# Binding the loops of a hydrogenase maturation protease

The site on this hydrogenase maturation protease, from a Latescibacteria bacterium, posed a mixed chemical problem. Its loops placed hydrophobic side chains beside charged and polar ones, and a 66-residue helical minibinder had to accommodate both. All structures and outcomes described here were computed, and none was measured.

Target: MEGGIGLRPDERAVILGIGNELRRDDGLGVVLARRLKDELPFPILEGGNAPENLLGEILDLGPDVVVIVDAVDFGGRPGEIRKIEREEMEGLGFSTHGPSVLPLVDFLEGEGIRTIILGVQPEDIRFGTGLSPEVQEAISDLEEMLRSL

Starting binder: SPLRELLEKVREAAKKNPGDIQAAVEVFAKFEEEDPDEFEKISDAASEALLKSGQPALIEFLESLV

The predicted pose of the binder on its target:
Amino acid sequence: MEGGIGLRPDERAVILGIGNELRRDDGLGVVLARRLKDELPFPILEGGNAPENLLGEILDLGPDVVVIVDAVDFGGRPGEIRKIEREEMEGLGFSTHGPSVLPLVDFLEGEGIRTIILGVQPEDIRFGTGLSPEVQEAISDLEEMLRSL
Amino acid sequence: SPLRELLEKVREAAKKNPGDIQAAVEVFAKFEEEDPDEFEKISDAASEALLKSGQPALIEFLESLV
């Protein structure tokens, strides 16, 4: 459970959902953040396509760790959830569809804030609305996981 | 031009289906298939306009490009 995403017992977390809702599964982080708004004992923020606009708010919240939820193509099965290491984004060619999250990670770590990338393998990122069935199931699993923290 | 054709199709969809963003989404999905390079240049801004303020904002955005 905790070993799955790597949160430490006393860390204060902020969850940041990233992506584009009009690109099907690429919107999964935004959908998750919207569903859990005000439902968790820690902040969950809707970053959308421009999560850097929230950096001031994140710094004001003063978290120990930011958990970034995004669609990541790591060659997994649709809906597979995986903690992604920074090196895997660079060295193994794991990618997000939109702009890389690495500049965001680098900024936060430079401020002394730990980051965790929680990636979900998308099935369909063509222009359109709605999450694929497997990604919908992944969102439900993430909701359960986050509520158990 | 591909963007002018897209604008005309979005206008037609908005006229035929006022307030229905799904009609605009379908036009854009077809544009993605037809001209993926041009689609990628504008897709984020077009998505933002459509999500925030609907078909009128999308049309205004496209008008600024042509």

Binder helices 2 and 3 formed the interface. Each candidate carried binder mutations added to the best design so far, and was compared with that design.

## The contacts at target Leu22 and Phe127

Candidate 1 put valine in place of Phe28, arginine in place of Asp44 and glutamate in place of Leu51: a worse binder, by prediction. Phe28 had rested on target Phe127 and Leu51 on target Glu21 and Leu22, while Asp44 had only grazed the site. No reliable pose emerged. A carboxylate beside Glu21 may have been repelled, though that mutation was not isolated.

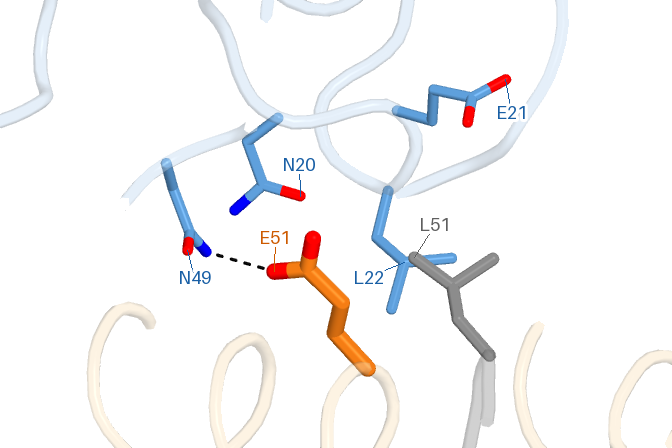
Glutamate in place of Leu51 near target Asn20, Glu21, Leu22 and Asn49, with the old side chain gray, the new one orange and target residues blue. Here and below, any dashes link polar atoms that lie close in one sampled model; only those that persist from model to model count as bonds in the text.

Candidate 2, with isoleucine in place of Phe28, tyrosine in place of Glu32 and valine in place of Leu51, was likely a poorer binder than the starting design. Glu32 had formed a salt bridge with target Arg23 and a hydrogen bond to the backbone of Phe127. Tyrosine lacked the charge for that bridge, and the complex could not be modelled with confidence.

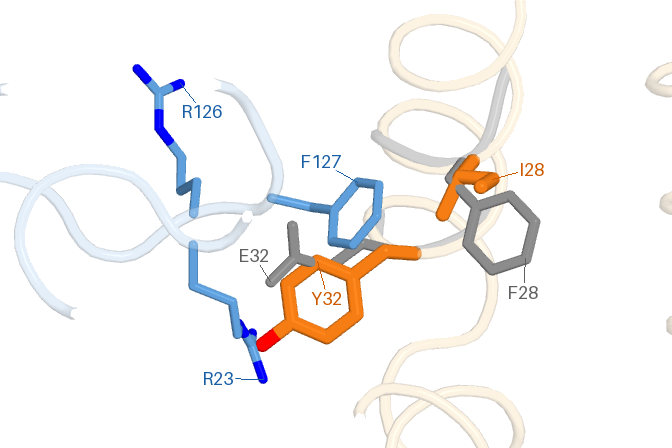
Tyrosine in place of Glu32 and isoleucine in place of Phe28, laid onto the earlier pose by target Arg23, Arg126 and Phe127.

In candidate 3, aspartate in place of Glu32 and isoleucine in place of Leu51 made a poorer predicted binder. Even these conservative mutations left the pose uncertain. Aspartate kept the charge but was shorter, and isoleucine branched nearer the backbone, so reach or shape may have mattered.

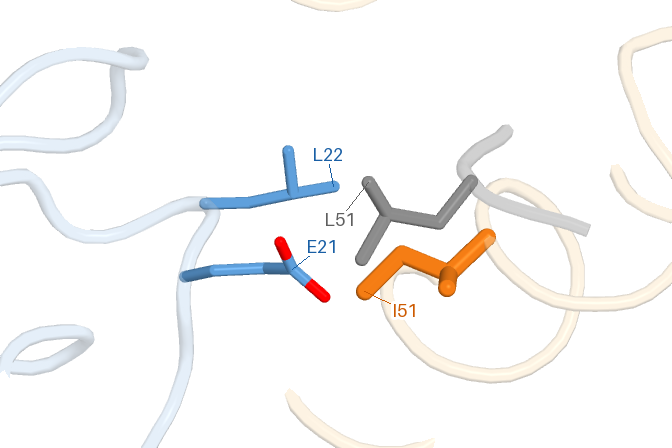
Isoleucine in place of Leu51 beside target Glu21 and Leu22.

## Between target Phe127 and Arg23

Under valine in place of Phe28 and threonine in place of Ser43, candidate 4's interface was predicted to become far stronger. Val28 still touched target Phe127, and binder Ala29 joined it. Ser43 had scarcely reached target Arg23, whereas threonine hydrogen-bonded to it. The smaller residue at 28 may have let the helix settle closer, although Val28 had not rescued candidate 1. Both mutations were carried forward.

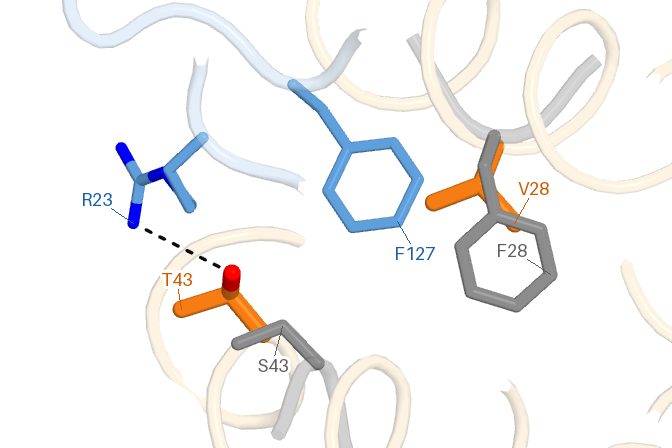
Threonine in place of Ser43 and valine in place of Phe28, with target Arg23 and Phe127.

There was reason to expect stronger binding from candidate 5, with aspartate in place of Glu26, valine in place of Thr43 and glutamine in place of Glu48. Val43 exchanged the hydrogen bond for packing against target Arg23 and Phe127, suggesting that a branched shape counted for more than a hydroxyl. Gln48 lay against target Asn49 and hydrogen-bonded to it, where glutamate had made only slight contact. Position 26 had no lasting contact in either form. This became the best design so far.

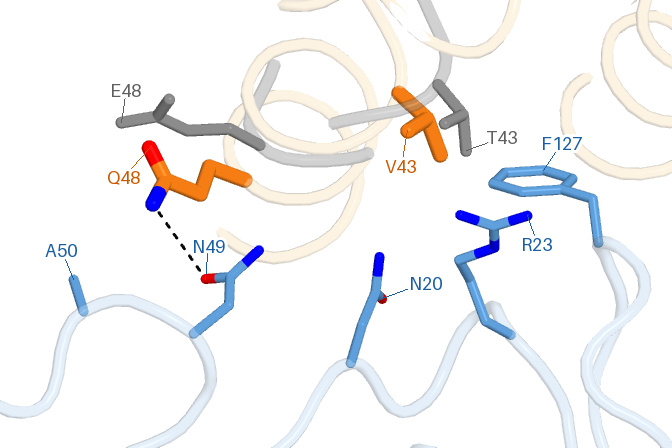
Valine in place of Thr43 and glutamine in place of Glu48, among target Asn20, Arg23, Asn49, Ala50 and Phe127.

Candidate 6 had isoleucine in place of Glu32, lysine in place of Glu40 and glutamine in place of Asp44: predicted binding fell sharply. Both glutamates had paired with target Arg23, and Glu32 had also leaned on Arg126. Removing both acids and bringing a positive charge near the arginine plausibly explained why no dependable pose was found.

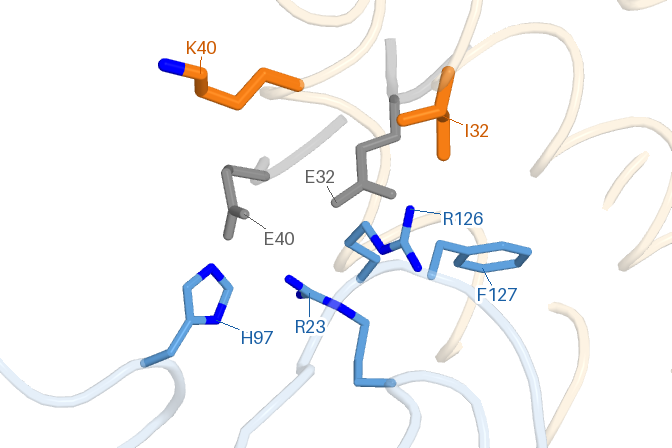
Isoleucine in place of Glu32 and lysine in place of Glu40, near target Arg23, His97, Arg126 and Phe127.

## Along helix 3 and across to helix 2

Candidate 7 put leucine in place of Val28, tyrosine in place of Glu40 and valine in place of Ser47: a far worse binder, as modelled. Ser47 had hydrogen-bonded to target Asn20 while touching Leu22. The mutations removed that hydroxyl and one acid facing Arg23, and added bulk where Val28 had met Phe127. The binder's placement became unreliable.

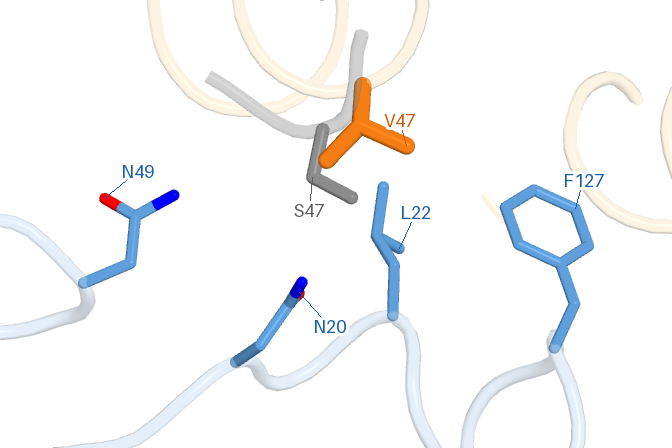
Valine in place of Ser47 among target Asn20, Leu22, Asn49 and Phe127.

With serine in place of Leu50 and methionine in place of Leu51, candidate 8 was likely a much poorer binder. The two leucines had jointly covered target Leu22. Small, polar serine and flexible methionine probably made an inferior cover, and no convincing complex was obtained.

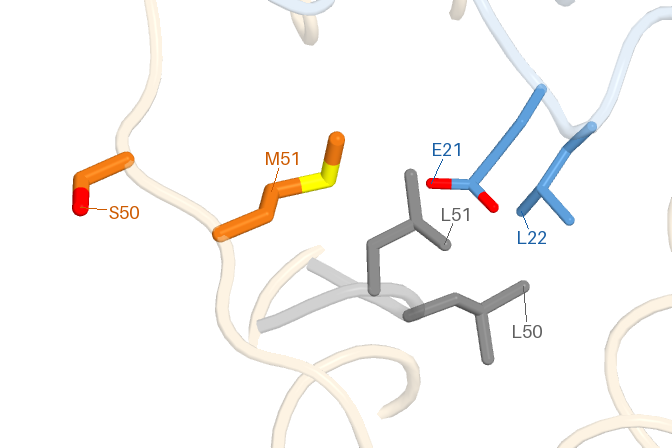
Methionine in place of Leu51 and serine in place of Leu50, laid onto the earlier pose beside target Glu21 and Leu22.

Relative to the best design so far, leucine in place of Val25 and tyrosine in place of Val28 made candidate 9 a far poorer predicted binder. Both larger residues still met target Phe127, and helix 3 gained contacts with target Glu21, Gly48 and Asn49. However, binder Glu32 lost its hydrogen bond to the Phe127 backbone, and Phe39 and Val43 no longer packed against Arg23. The extra bulk appeared to have displaced the binder.

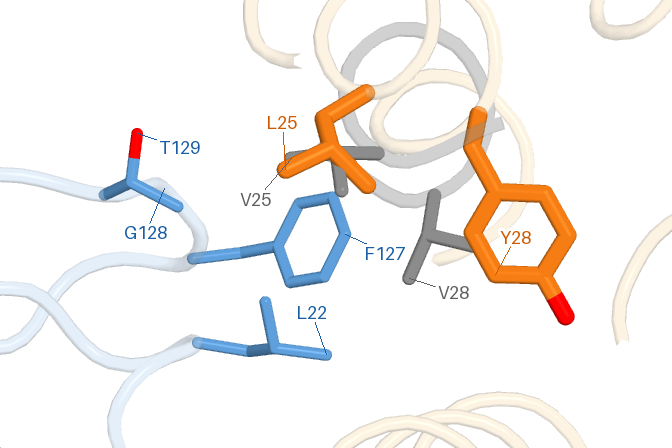
Leucine in place of Val25 and tyrosine in place of Val28, with target Leu22, Phe127, Gly128 and Thr129.

Under leucine in place of Val28, asparagine in place of Ser47 and glutamate in place of Gln48, candidate 10's interface was expected to be much weaker. No trustworthy pose remained. Crowding near target Phe127 or Asn20 could have contributed, as could losing the amide that had engaged Asn49.

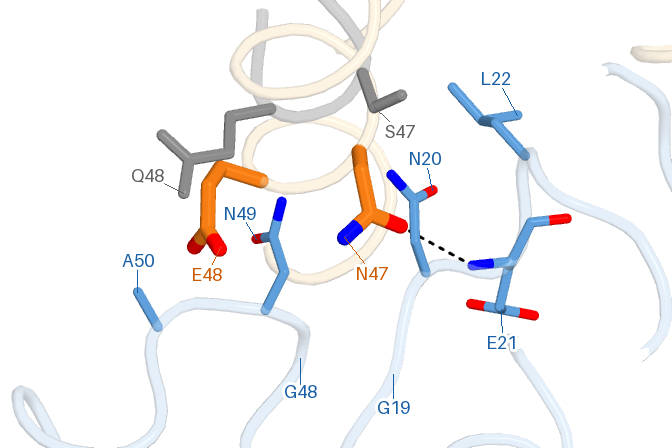
Asparagine in place of Ser47 and glutamate in place of Gln48, near target Asn20, Leu22, Asn49 and their neighbors.

There was reason to expect far weaker binding from candidate 11, with isoleucine in place of Val25, methionine in place of Ala29 and tyrosine in place of Leu50. All three enlarged side chains that already touched target Phe127 or Leu22. The binder found no secure position, consistent with there being little spare room.

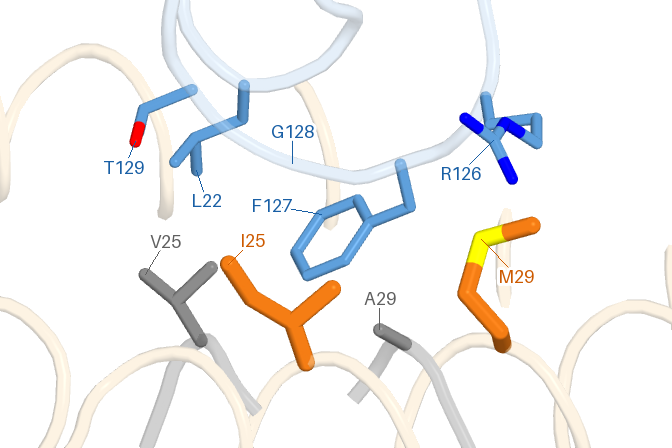
Isoleucine in place of Val25 and methionine in place of Ala29, near target Leu22, Arg126, Phe127, Gly128 and Thr129.

## The polar contacts and their neighbors

Candidate 12 had glutamate in place of Gln22 and glutamine in place of Leu51: predicted binding went down. Glu22 turned a glancing contact with target Thr129 into a hydrogen bond, and Gln51 bonded to the backbone of target Glu46. But the packing on target Glu21 and Leu22 at position 51 disappeared, as did that of binder Phe39 on Arg23. The new bonds apparently did not repay those losses.

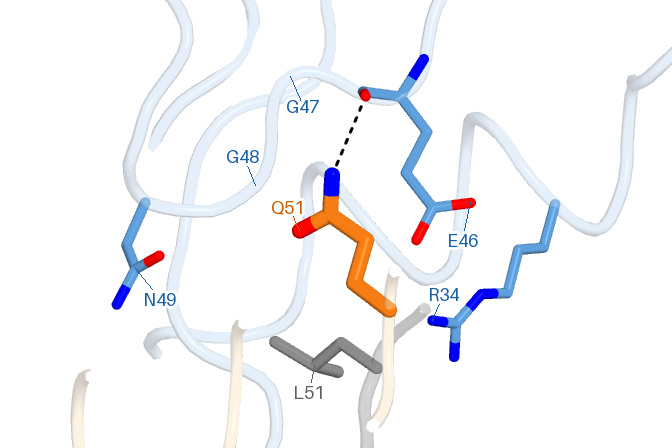
Glutamine in place of Leu51 near target Glu46, Gly47, Gly48 and Asn49, with the old binder laid onto the new pose.

Candidate 13 put alanine in place of both Phe39 and Ser47: a worse binder, by prediction. Ala39 no longer reached target Arg23 or Phe127, and Ala47 touched Leu22 and Phe127 but could not bond to Asn20. Binder Glu32 and Glu40 lost their salt bridges to Arg23, which paired with Asp44 instead. Val25 gained target Leu22 while Ala29 left Phe127. Phe39 may have helped hold the arginine in position.

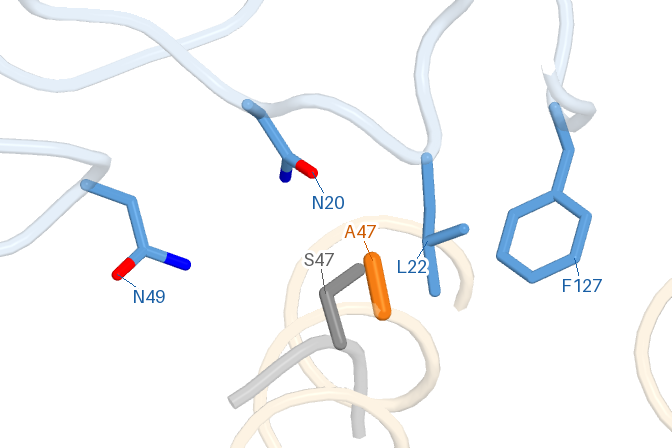
Alanine in place of Ser47 among target Asn20, Leu22, Asn49 and Phe127.

With leucine in place of Gln22 and tryptophan in place of Glu40, candidate 14 was likely a far poorer binder. Gln22 had merely brushed target Thr129, so the lost salt bridge to Arg23 was the more plausible cause. The pose was unresolved.

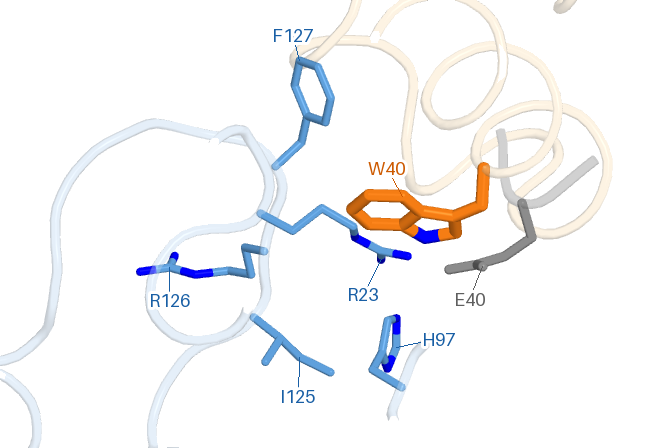
Tryptophan in place of Glu40, laid onto the earlier pose near target Arg23, His97, Ile125, Arg126 and Phe127.

## The rim and the binder's framework

In candidate 15, arginine in place of Ile21, glutamate in place of Gln48 and tyrosine in place of Phe61 made a much poorer predicted binder, with no credible pose. Only Gln48 had consistently contacted the target, at Asn49. Earlier designs had docked with Glu48, so disruption of the binder's own fold at 21 or 61 may also have contributed.

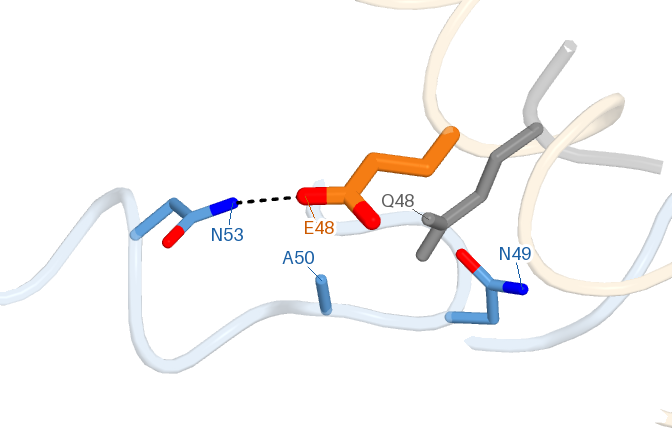
Glutamate in place of Gln48 beside target Asn49, Ala50 and Asn53.

Under tyrosine in place of Asp44 and alanine in place of Leu51, candidate 16's interface was predicted to become far weaker. Asp44 had skirted target Asn20, Asn49 and Pro99, where a ring may not have fitted, and alanine was probably too short to cover Leu22. The docking was again uncertain.

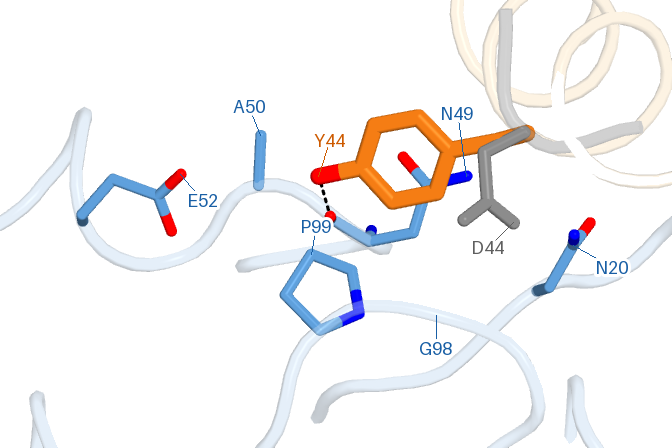
Tyrosine in place of Asp44 near target Asn20, Asn49, Ala50, Glu52, Gly98 and Pro99.

There was reason to expect stronger binding from candidate 17, with histidine in place of Asp35, lysine in place of Ala45 and glycine in place of Ser53. Neither the old nor the new residues, in a loop and on helix 3, had persistent target contacts, so contacts did not explain the gain. All three were kept.

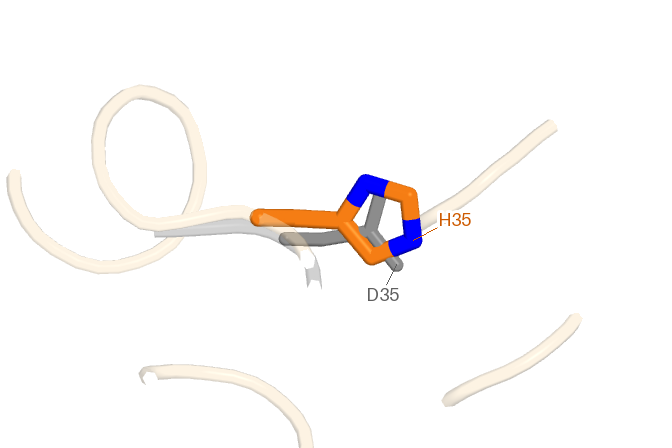
Histidine in place of Asp35, with no target residue close enough to be drawn.

## What the site asked of a binder

Candidate 17, which included the mutations retained from candidates 4 and 5, was the best overall. Its interface was modelled with confidence, and its predicted binding far exceeded that of the starting design.

Final binder: SPLRELLEKVREAAKKNPGDIQAAVDVVAKFEEEHPDEFEKIVDKASQALLKGGQPALIEFLESLV

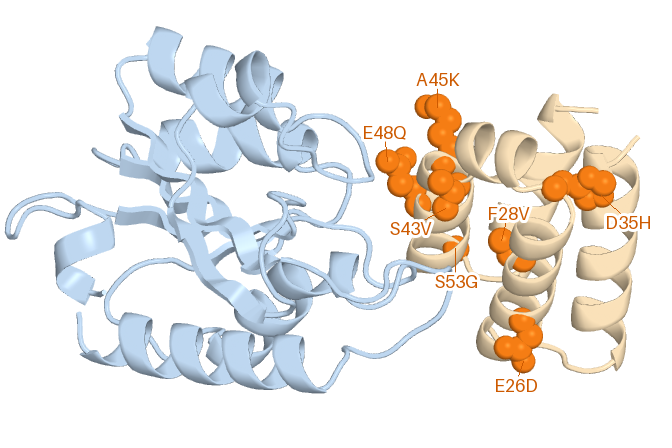
The final complex, with the target pale blue, the binder pale orange and side chains that differ from the start as orange spheres.

Because mutations always came in groups, the preferences at single positions remained inferences. Around target Phe127, the predictions favored compact hydrophobic residues, namely binder Val25, Val28, Ala29 and Val43, together with the ring of Phe39. For target Arg23 they favored glutamates at 32 and 40, with Glu32 also bonding to the Phe127 backbone. They favored leucines at 50 and 51 over target Leu22, a small hydroxyl at 47 for Asn20, and Asp44 and the neutral amide of Gln48 beside Asn49.

The predictions disfavored enlarging positions 25, 28 and 29, removing or shortening the acids facing Arg23, and trading the leucines' packing for polar contacts.